The target is heat shock protein 67Bb from Trypanosoma, possibly a single domain of it, and the starting design is a helical minibinder of 90 residues.

Target sequence: MPLNYDQMVDLVNRNQSGESHIPIIDVRGEDEVSDTGMIPTAVNVPLNELADAVHLKDSAFAEKYGSEKPEKSKPVVLYCLKGMRAEKAREVLEQEGYTAINTYPGSWEEWSAHH

Starting design: DRDLERMRRLLEALYEERDSLSPRMRYFFGVFLQGYKLFRKGRMSPSQREYFRRAVREAAEVIERARREGSLPEPLGEIFDIFARYARQQ

The two are predicted to dock like this:
Amino acid sequence: MPLNYDQMVDLVNRNQSGESHIPIIDVRGEDEVSDTGMIPTAVNVPLNELADAVHLKDSAFAEKYGSEKPEKSKPVVLYCLKGMRAEKAREVLEQEGYTAINTYPGSWEEWSAHH
Amino acid sequence: DRDLERMRRLLEALYEERDSLSPRMRYFFGVFLQGYKLFRKGRMSPSQREYFRRAVREAAEVIERARREGSLPEPLGEIFDIFARYARQQ
Repeated sequence: MPLNYDQMVDLVNRNQSGESHIPIIDVRGEDEVSDTGMIPTAVNVPLNELADAVHLKDSAFAEKYGSEKPEKSKPVVLYCLKGMRAEKAREVLEQEGYTAINTYPGSWEEWSAHH
Repeated sequence: DRDLERMRRLLEALYEERDSLSPRMRYFFGVFLQGYKLFRKGRMSPSQREYFRRAVREAAEVIERARREGSLPEPLGEIFDIFARYARQQ
């Protein structure tokens, strides 16, 4: 299910308060994220690493990417710069058995325009 | 690096017991996982420095209150103290 900007703001707020623990994954390249920053509570797992990343043991994922590894049966939200890589990331995670994948198509471009 | 190894051990302990953390403390556990990743890299971009500084400031009031009330999981306090030290050196 695609999220709009207001839904993303609500999700970020709920993650920050602890009302939710829904992973938000930025699938842009590390250099892009280092240059611009990320949506609050997001973690960066570049698209080209995503399939391998979810095969790591939980502790190895947390050490490498700085977050808990998303559970396959629980919600996860994907975004990138403009939405295209996020859609490809959704396909990658579907192939890995994830069942509750959402995207934020507005992505960093929309988020950064408001912040 | 002694701080790096200490943080890794503390985060590992918190990871094993993460479901027993209050919702707010579990959020800060996530913040500190991100901080550890950035600290381990040894170099932060301007955007990453701003993220780090803001995260430490946000955590300070909550962590200090929990410490005064005796409700702070000790590994969270120890990690925060390390990060706060480095934030002041910015």

The binder sits on the target mainly through helix 2. There, R24 and Y27 meet target Q16, R26 lies against target H21, and L33, Q34, K37 and R40 follow the target's A62–S67 stretch, where a helix runs into a loop. Binder R18 and R26 form salt bridges with target E68, and K41 pairs with target E30. Binder Y15, in helix 1, rests on target D58, A62 and E68. All structures and binding effects described here come from computation rather than measurement.

## Variant 1: Q34→N

When Q34→N is introduced in helix 2, the complex with the target is predicted to be weaker. Binder Q34 lies against target V43 and G66 and hydrogen-bonds to the backbone of Y65 and G66. Asparagine, one methylene shorter, retains only a backbone-to-backbone hydrogen bond with G66. The lost packing may explain the decline in this setting, and the starting design remains the running best.

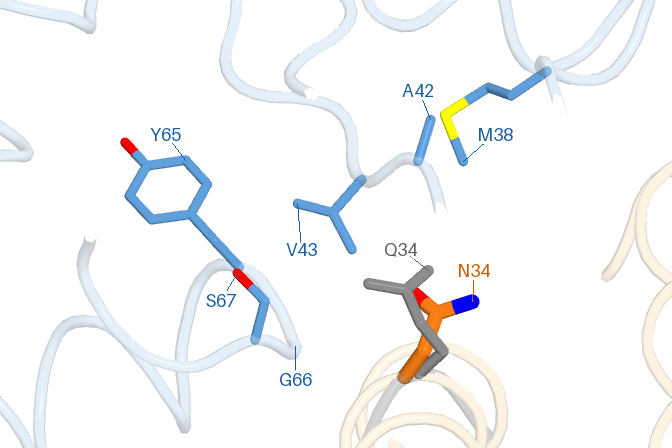
Q34→N near target V43, Y65 and G66, with the old side chain in gray, the new one in orange and target residues in blue. These views use one predicted model apiece and draw its polar contacts as dashes; the text follows the consensus of the predictions, so the two can differ.

## Variant 2: R18→D and R40→Y

The R18→D, R40→Y variant's predicted engagement with the target fades sharply. In the running best, R18 of helix 1 forms a salt bridge with target E68, and R40 of helix 2 hydrogen-bonds to the backbone of target E63. The variant cannot be placed reliably, so its contacts are unknown. Aspartate facing E68 would turn attraction into repulsion, a plausible cause, but the tyrosine may also contribute.

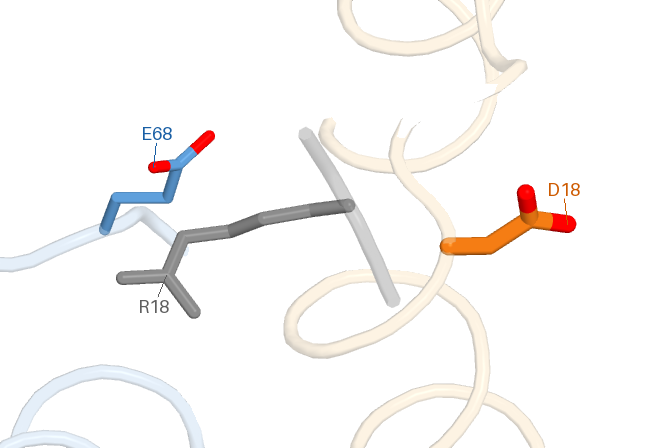
R18→D beside target E68, with the variant laid onto the earlier design's pose.

## Variant 3: R8→P and L33→R

The R8→P, L33→R variant's modelled grip on the target is far looser than before. Binder R8, in helix 1, only grazes target E63, whereas L33, in helix 2, nestles against target A62, G66 and S67. No dependable pose emerges after the edits. Proline could disrupt helix 1, and arginine brings a long, charged chain to a spot occupied by a hydrophobic one, so either could be responsible.

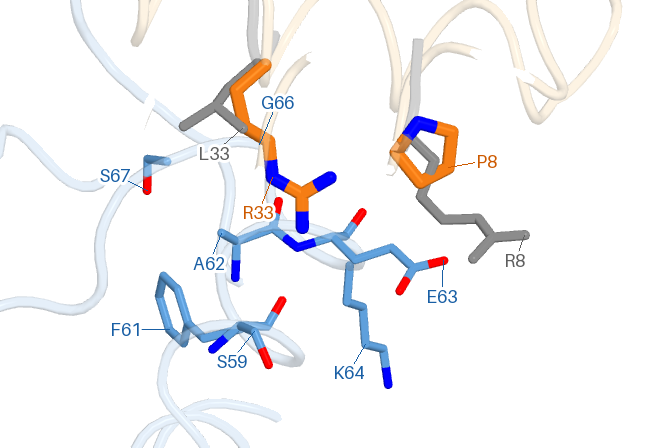
L33→R and R8→P near target A62, E63, G66 and S67, with the variant superimposed on the earlier design's pose.

## Variant 4: R40→E

With R40→E alone, the complex is predicted to be much weaker. The binding arrangement becomes uncertain. Glutamate cannot donate the hydrogen bond that arginine gives to the backbone of target E63, and it brings negative charge toward that acidic residue. Repulsion is a reasonable inference, although this edit does not separate it from loss of the bond.

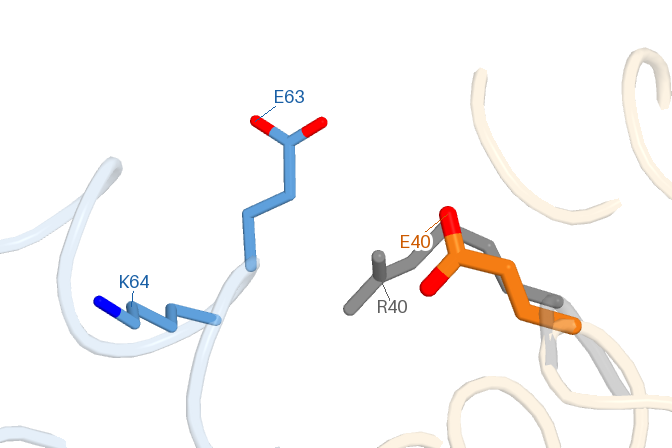
R40→E near target E63 and K64.

## Variant 5: P23→G

The P23→G variant's engagement with the target likely intensifies. Binder P23, in the loop before helix 2, rests against target G18, while glycine only brushes S17 and G18. Elsewhere, binder Y27 gains contact with target T41, and Y15 leaves target D58. Replacing a rigid ring with a flexible residue may let helix 2 settle differently. P23→G is carried forward into a new running best.

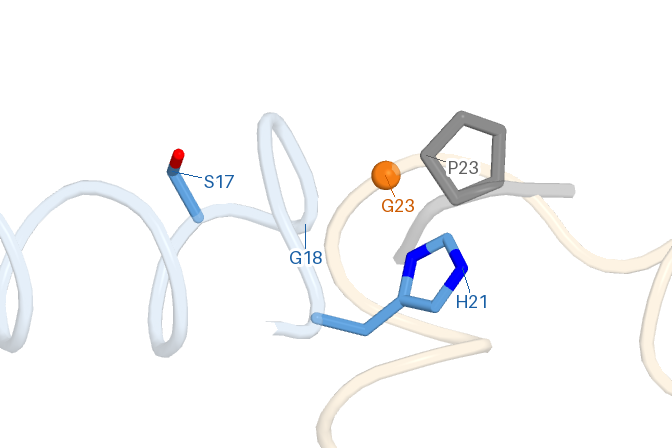
P23→G beside target S17, G18 and H21.

## Variant 6: Q34→N and K37→V

The Q34→N, K37→V variant's computed grip on the target is tighter than before. Binder N34 gives up glutamine's hydrogen bond to the target Y65 backbone but touches V43 and bonds backbone to backbone with G66. One helical turn along, V37 keeps lysine's contacts with target Y65 and G66 and adds K64. Binder R43 gains a salt bridge with target D31, and R8 meets target E63, while Y27 and S45 lose target T41 and S34, respectively.

A compact, uncharged valine may sit more comfortably near target K64 than another lysine does. Q34→N alone was unfavorable, which points toward valine or the combination, but that comparison predates P23→G and does not settle the credit. Both edits join the running best.

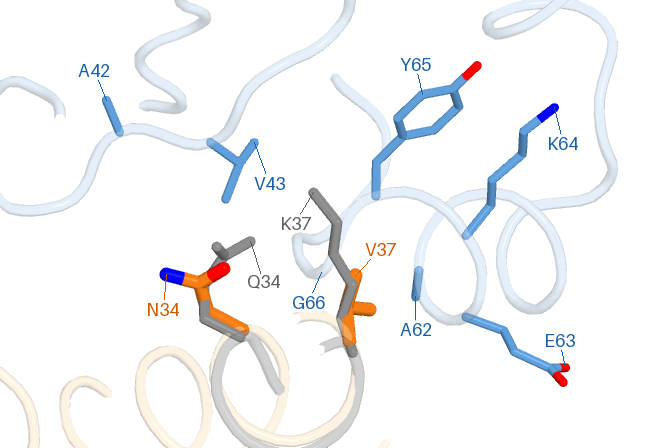
Q34→N and K37→V against target V43, K64, Y65 and G66.

## Variant 7: R26→Y and Q48→L

When R26→Y and Q48→L are introduced, the predicted complex is weaker. In helix 2, Y26 still lies against target H21 but replaces arginine's salt bridge to E68 with a neutral hydrogen bond. In helix 3, L48 loses glutamine's contact with target G37. Binder Y15 also shifts from target E68 to S59, and N34 loses its bond to G66. The missing charge pair is a plausible cost, though it is not isolated.

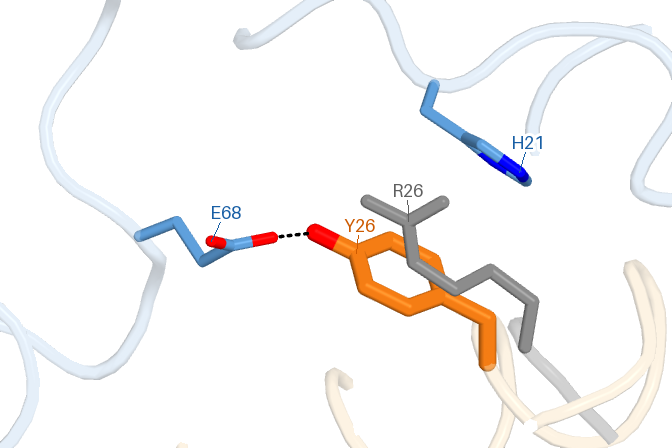
R26→Y next to target H21 and E68.

## Variant 8: Q48→F and A87→M

The Q48→F, A87→M variant's predicted engagement with the target intensifies. Binder F48 gives up the contact with target G37, and neither it nor M87, in helix 4, touches the target consistently. Elsewhere, binder N34 and K41 gain hydrogen bonds to the backbone of target A42 and K64, respectively, while E12 comes close to the like-charged target E63. Contacts at the edited positions do not explain the gain, which may be indirect. Both edits are carried forward.

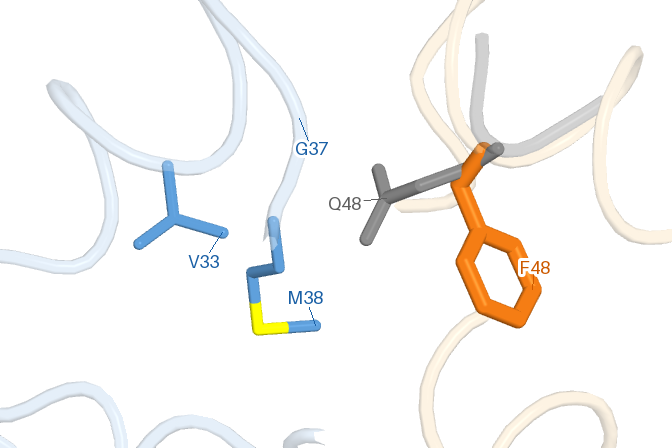
Q48→F near target V33, G37 and M38.

## Variant 9: N34→Q and R40→L

The N34→Q, R40→L variant's expected grip on the target is about the same as before. Binder Q34 keeps the contacts with target A42 and V43 but loses the bond to G66, and L40 no longer reaches target E63. Unless the edits offset each other, arginine's hydrogen bond is dispensable here, suggesting that charge was the main problem with R40→E. The running best is unchanged.

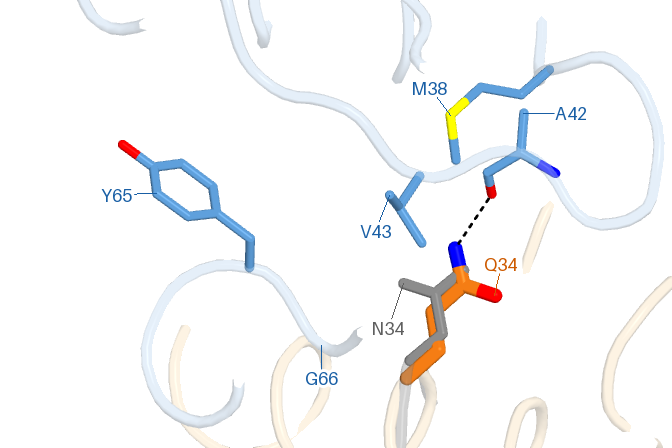
N34→Q near target A42, V43 and G66.

## Variant 10: E12→P and R43→Q

Introducing E12→P and R43→Q gives a far weaker modelled complex. Binder R43, in the loop after helix 2, forms salt bridges with target E30 and D31 and hydrogen-bonds to S34. Glutamine manages only a hydrogen bond to E30. P12 removes an unfavorable approach to target E63 but puts proline inside helix 1. Lost charge pairing and a distorted helix are both credible explanations.

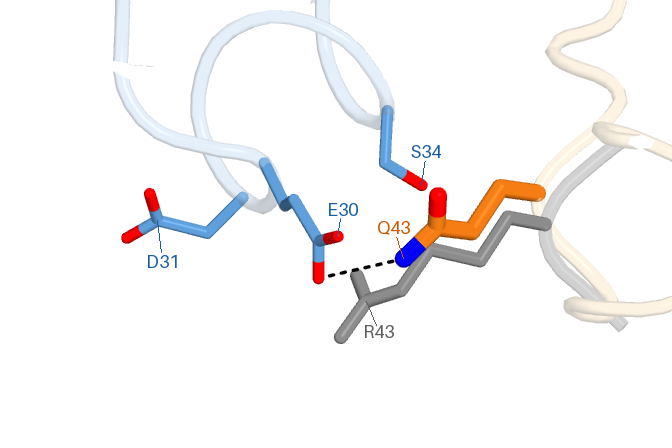
R43→Q facing target E30, D31 and S34.

## Variant 11: D81→E

The D81→E variant's engagement with the target likely remains steady. Neither residue at this helix 4 position makes lasting contact with the target, and the charge is conserved. Binder R40 gains a salt bridge with target E63, and E12 no longer sits close to it, but these shifts bring no clear benefit. The edit is not retained.

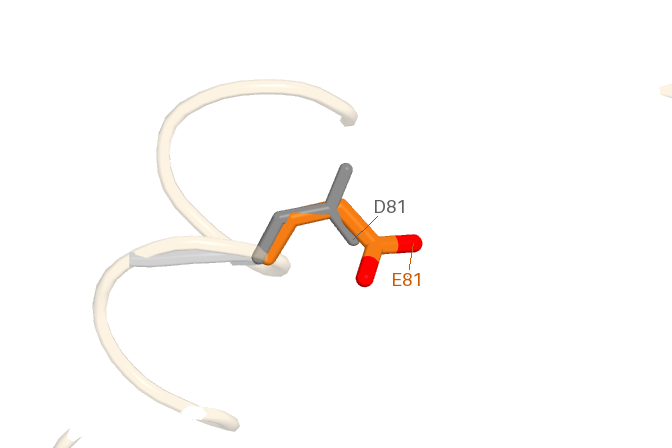
D81→E, with no target residue close enough to be drawn.

## Variant 12: R26→S and R43→K

The R26→S, R43→K variant's predicted grip on the target is much looser than before. Binder S26 keeps a hydrogen bond to target H21 but loses the packing there and the salt bridge to E68. K43 touches target E30 without reproducing arginine's salt bridges or its bond to S34, and binder K41 also loses its pairing with E30. Arginine's broad guanidinium group may bridge neighboring acids better than lysine's amine, although the simultaneous loss at position 26 prevents a firm assignment.

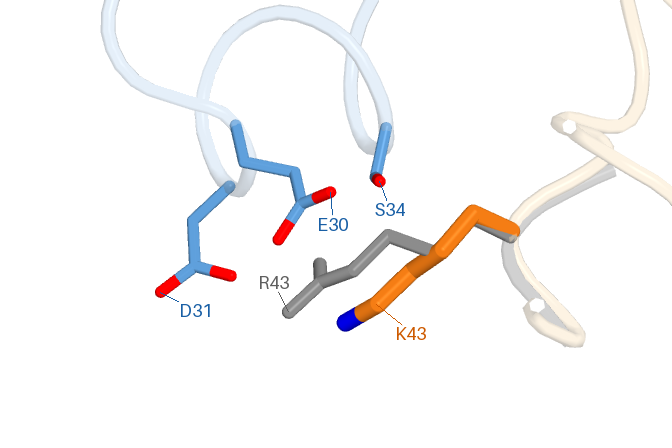
R43→K beside target E30, D31 and S34.

## Variant 13: N34→T

With N34→T, the computed complex is essentially no different in strength. Threonine loses the hydrogen bond to the target A42 backbone, yet still touches V43 and bonds to the backbone of G66. Another small polar side chain appears able to fill this role, and the running best keeps N34.

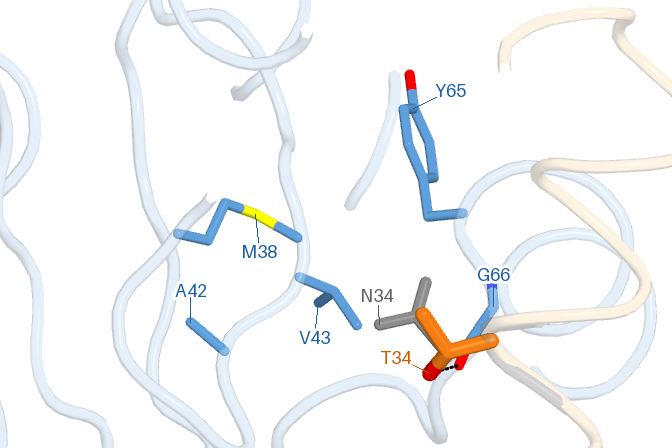
N34→T near target A42, V43 and G66.

## Variant 14: L33→F and S45→N

The L33→F, S45→N variant's engagement with the target likely fades considerably. Binder F33 contacts target A62 and G66, where leucine contacts G66 and S67. In the loop, N45 keeps serine's contact with target S34 and adds a hydrogen bond to its backbone. Binder F48 now reaches target V33 and M38, but N34 loses its bonds to A42 and G66, and R43 loses its bond to S34. The bulkier ring may displace helix 2, though a contribution from N45 cannot be excluded.

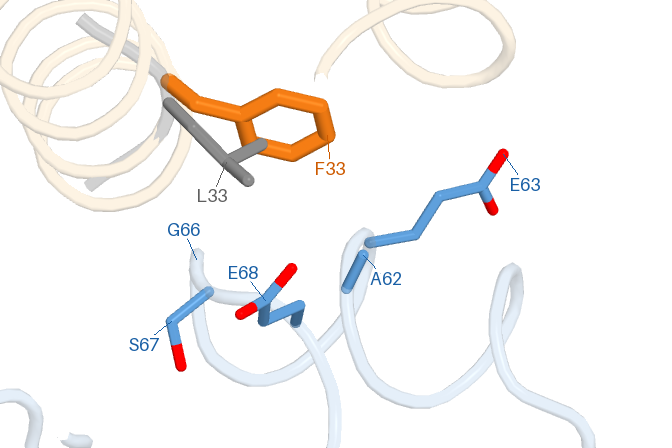
L33→F against target A62, G66 and S67.

## Variant 15: R24→Y

The R24→Y variant's modelled grip on the target is far looser than before. Binder R24, early in helix 2, lies along target S17 and hydrogen-bonds to the backbone of Q16. Tyrosine preserves the contact but not the bond. Since this is the only edit, the arginine itself appears important, perhaps because its flexible, charged donor reaches a backbone carbonyl that a rigid ring cannot.

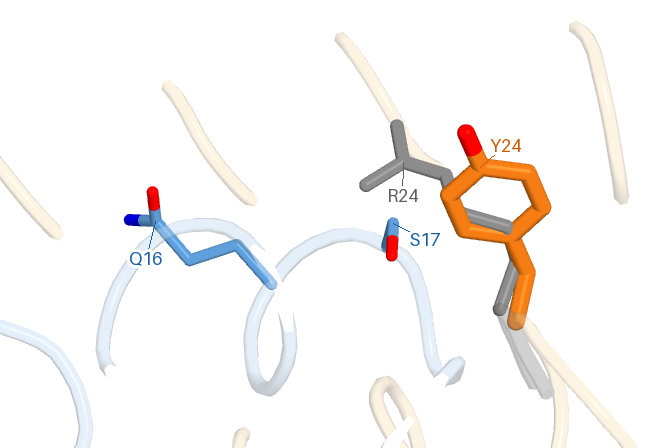
R24→Y beside target Q16 and S17.

## Variant 16: Y36→E and F52→Y

When Y36→E and F52→Y are introduced, the complex is predicted to be tighter. Neither position, in helices 2 and 3 respectively, holds a steady contact with the target before or after. Elsewhere, binder R8 gains a salt bridge with target E63, and S45 and S47 gain hydrogen bonds to the backbone of target S34 and D35, respectively. Binder R18 loses its packing against target E68. The edits may adjust how the binder's helices sit together, but the contacts do not show how, or which edit matters. Both enter the running best.

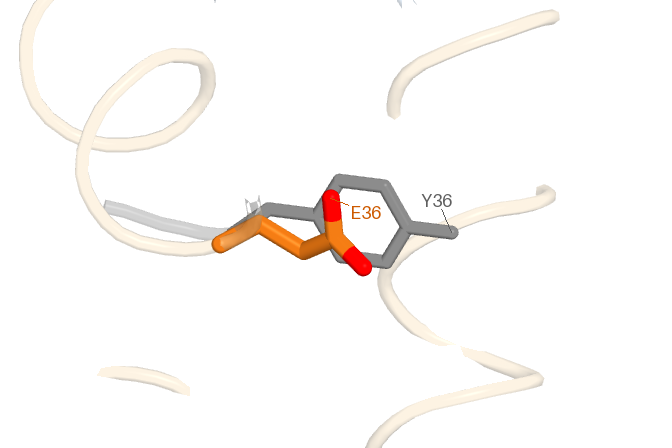
Y36→E, with no target residue near enough to be shown.

## Variant 17: N34→I and S45→Q

The N34→I, S45→Q variant's predicted engagement with the target falls away steeply. In the running best, N34 touches target V43 and bonds to G66 through its backbone, while S45 touches target S34 and hydrogen-bonds to its backbone. The variant has no trustworthy pose. Isoleucine may fit poorly among polar backbone groups, or glutamine may be too long for the loop contact. Neither edit is retained.

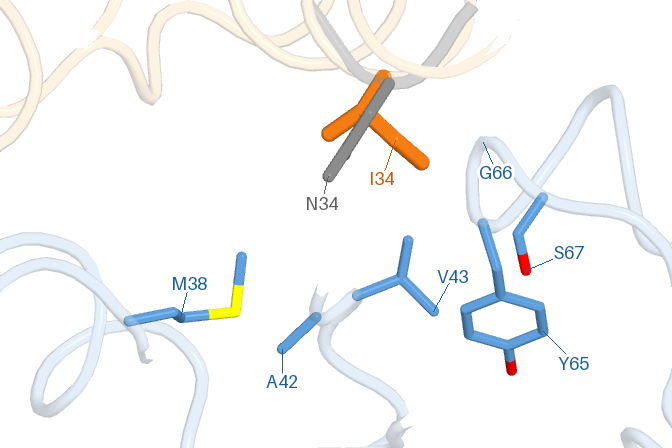
N34→I near target V43, Y65 and G66, with the variant laid onto the earlier design's pose.

## The final design

The overall best is variant 16, which carries P23→G, Q34→N, Y36→E, K37→V, Q48→F, F52→Y and A87→M. It is predicted to bind far better than the start, with a confidently modelled interface. Helix 3 contributes in this model, with F48 against target V33, S34, G37 and M38, and Y51 against target P40.

Final design: DRDLERMRRLLEALYEERDSLSGRMRYFFGVFLNGEVLFRKGRMSPSFREYYRRAVREAAEVIERARREGSLPEPLGEIFDIFARYMRQQ

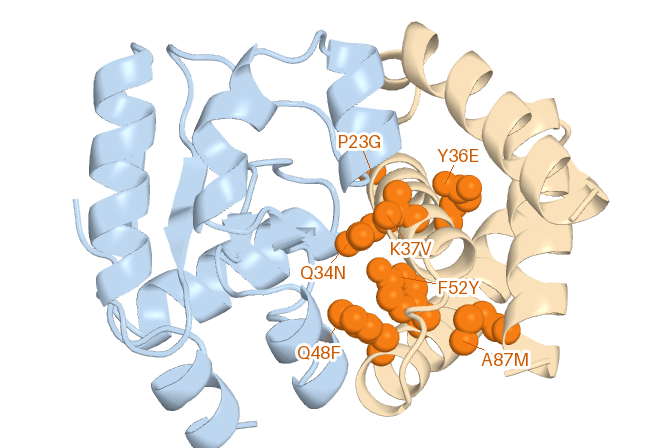
The whole final complex, with the target in pale blue, the binder in pale orange and the side chains that differ from the start as orange spheres.

## What the target wants

The predictions favor positive charge facing the target's acidic residues: binder R18 and R26 at E68, K41 and R43 around E30 and D31, and R8 at E63. Support for these individual positions comes from contacts and paired edits. The clearest single-edit evidence favors arginine at position 24, bonded to the target Q16 backbone, and glycine over proline at 23.

Along the target's K64–S67 stretch, the predictions favor modestly sized side chains, with leucine at 33 and valine at 37. Position 34 accepts polar asparagine or threonine, and its preference between asparagine and glutamine appears to depend on the surrounding design. Binder Y15, Y27, F48 and Y51 supply aromatic packing, while S45 and S47 bond to the target backbone.

The predictions disfavor an acid at position 40 and tyrosine at 24. With less certainty, because those edits came in pairs, they also disfavor an acid at 18, proline within helix 1, bulkier residues at 33 or 45, isoleucine at 34, and replacing the arginines at 26 and 43.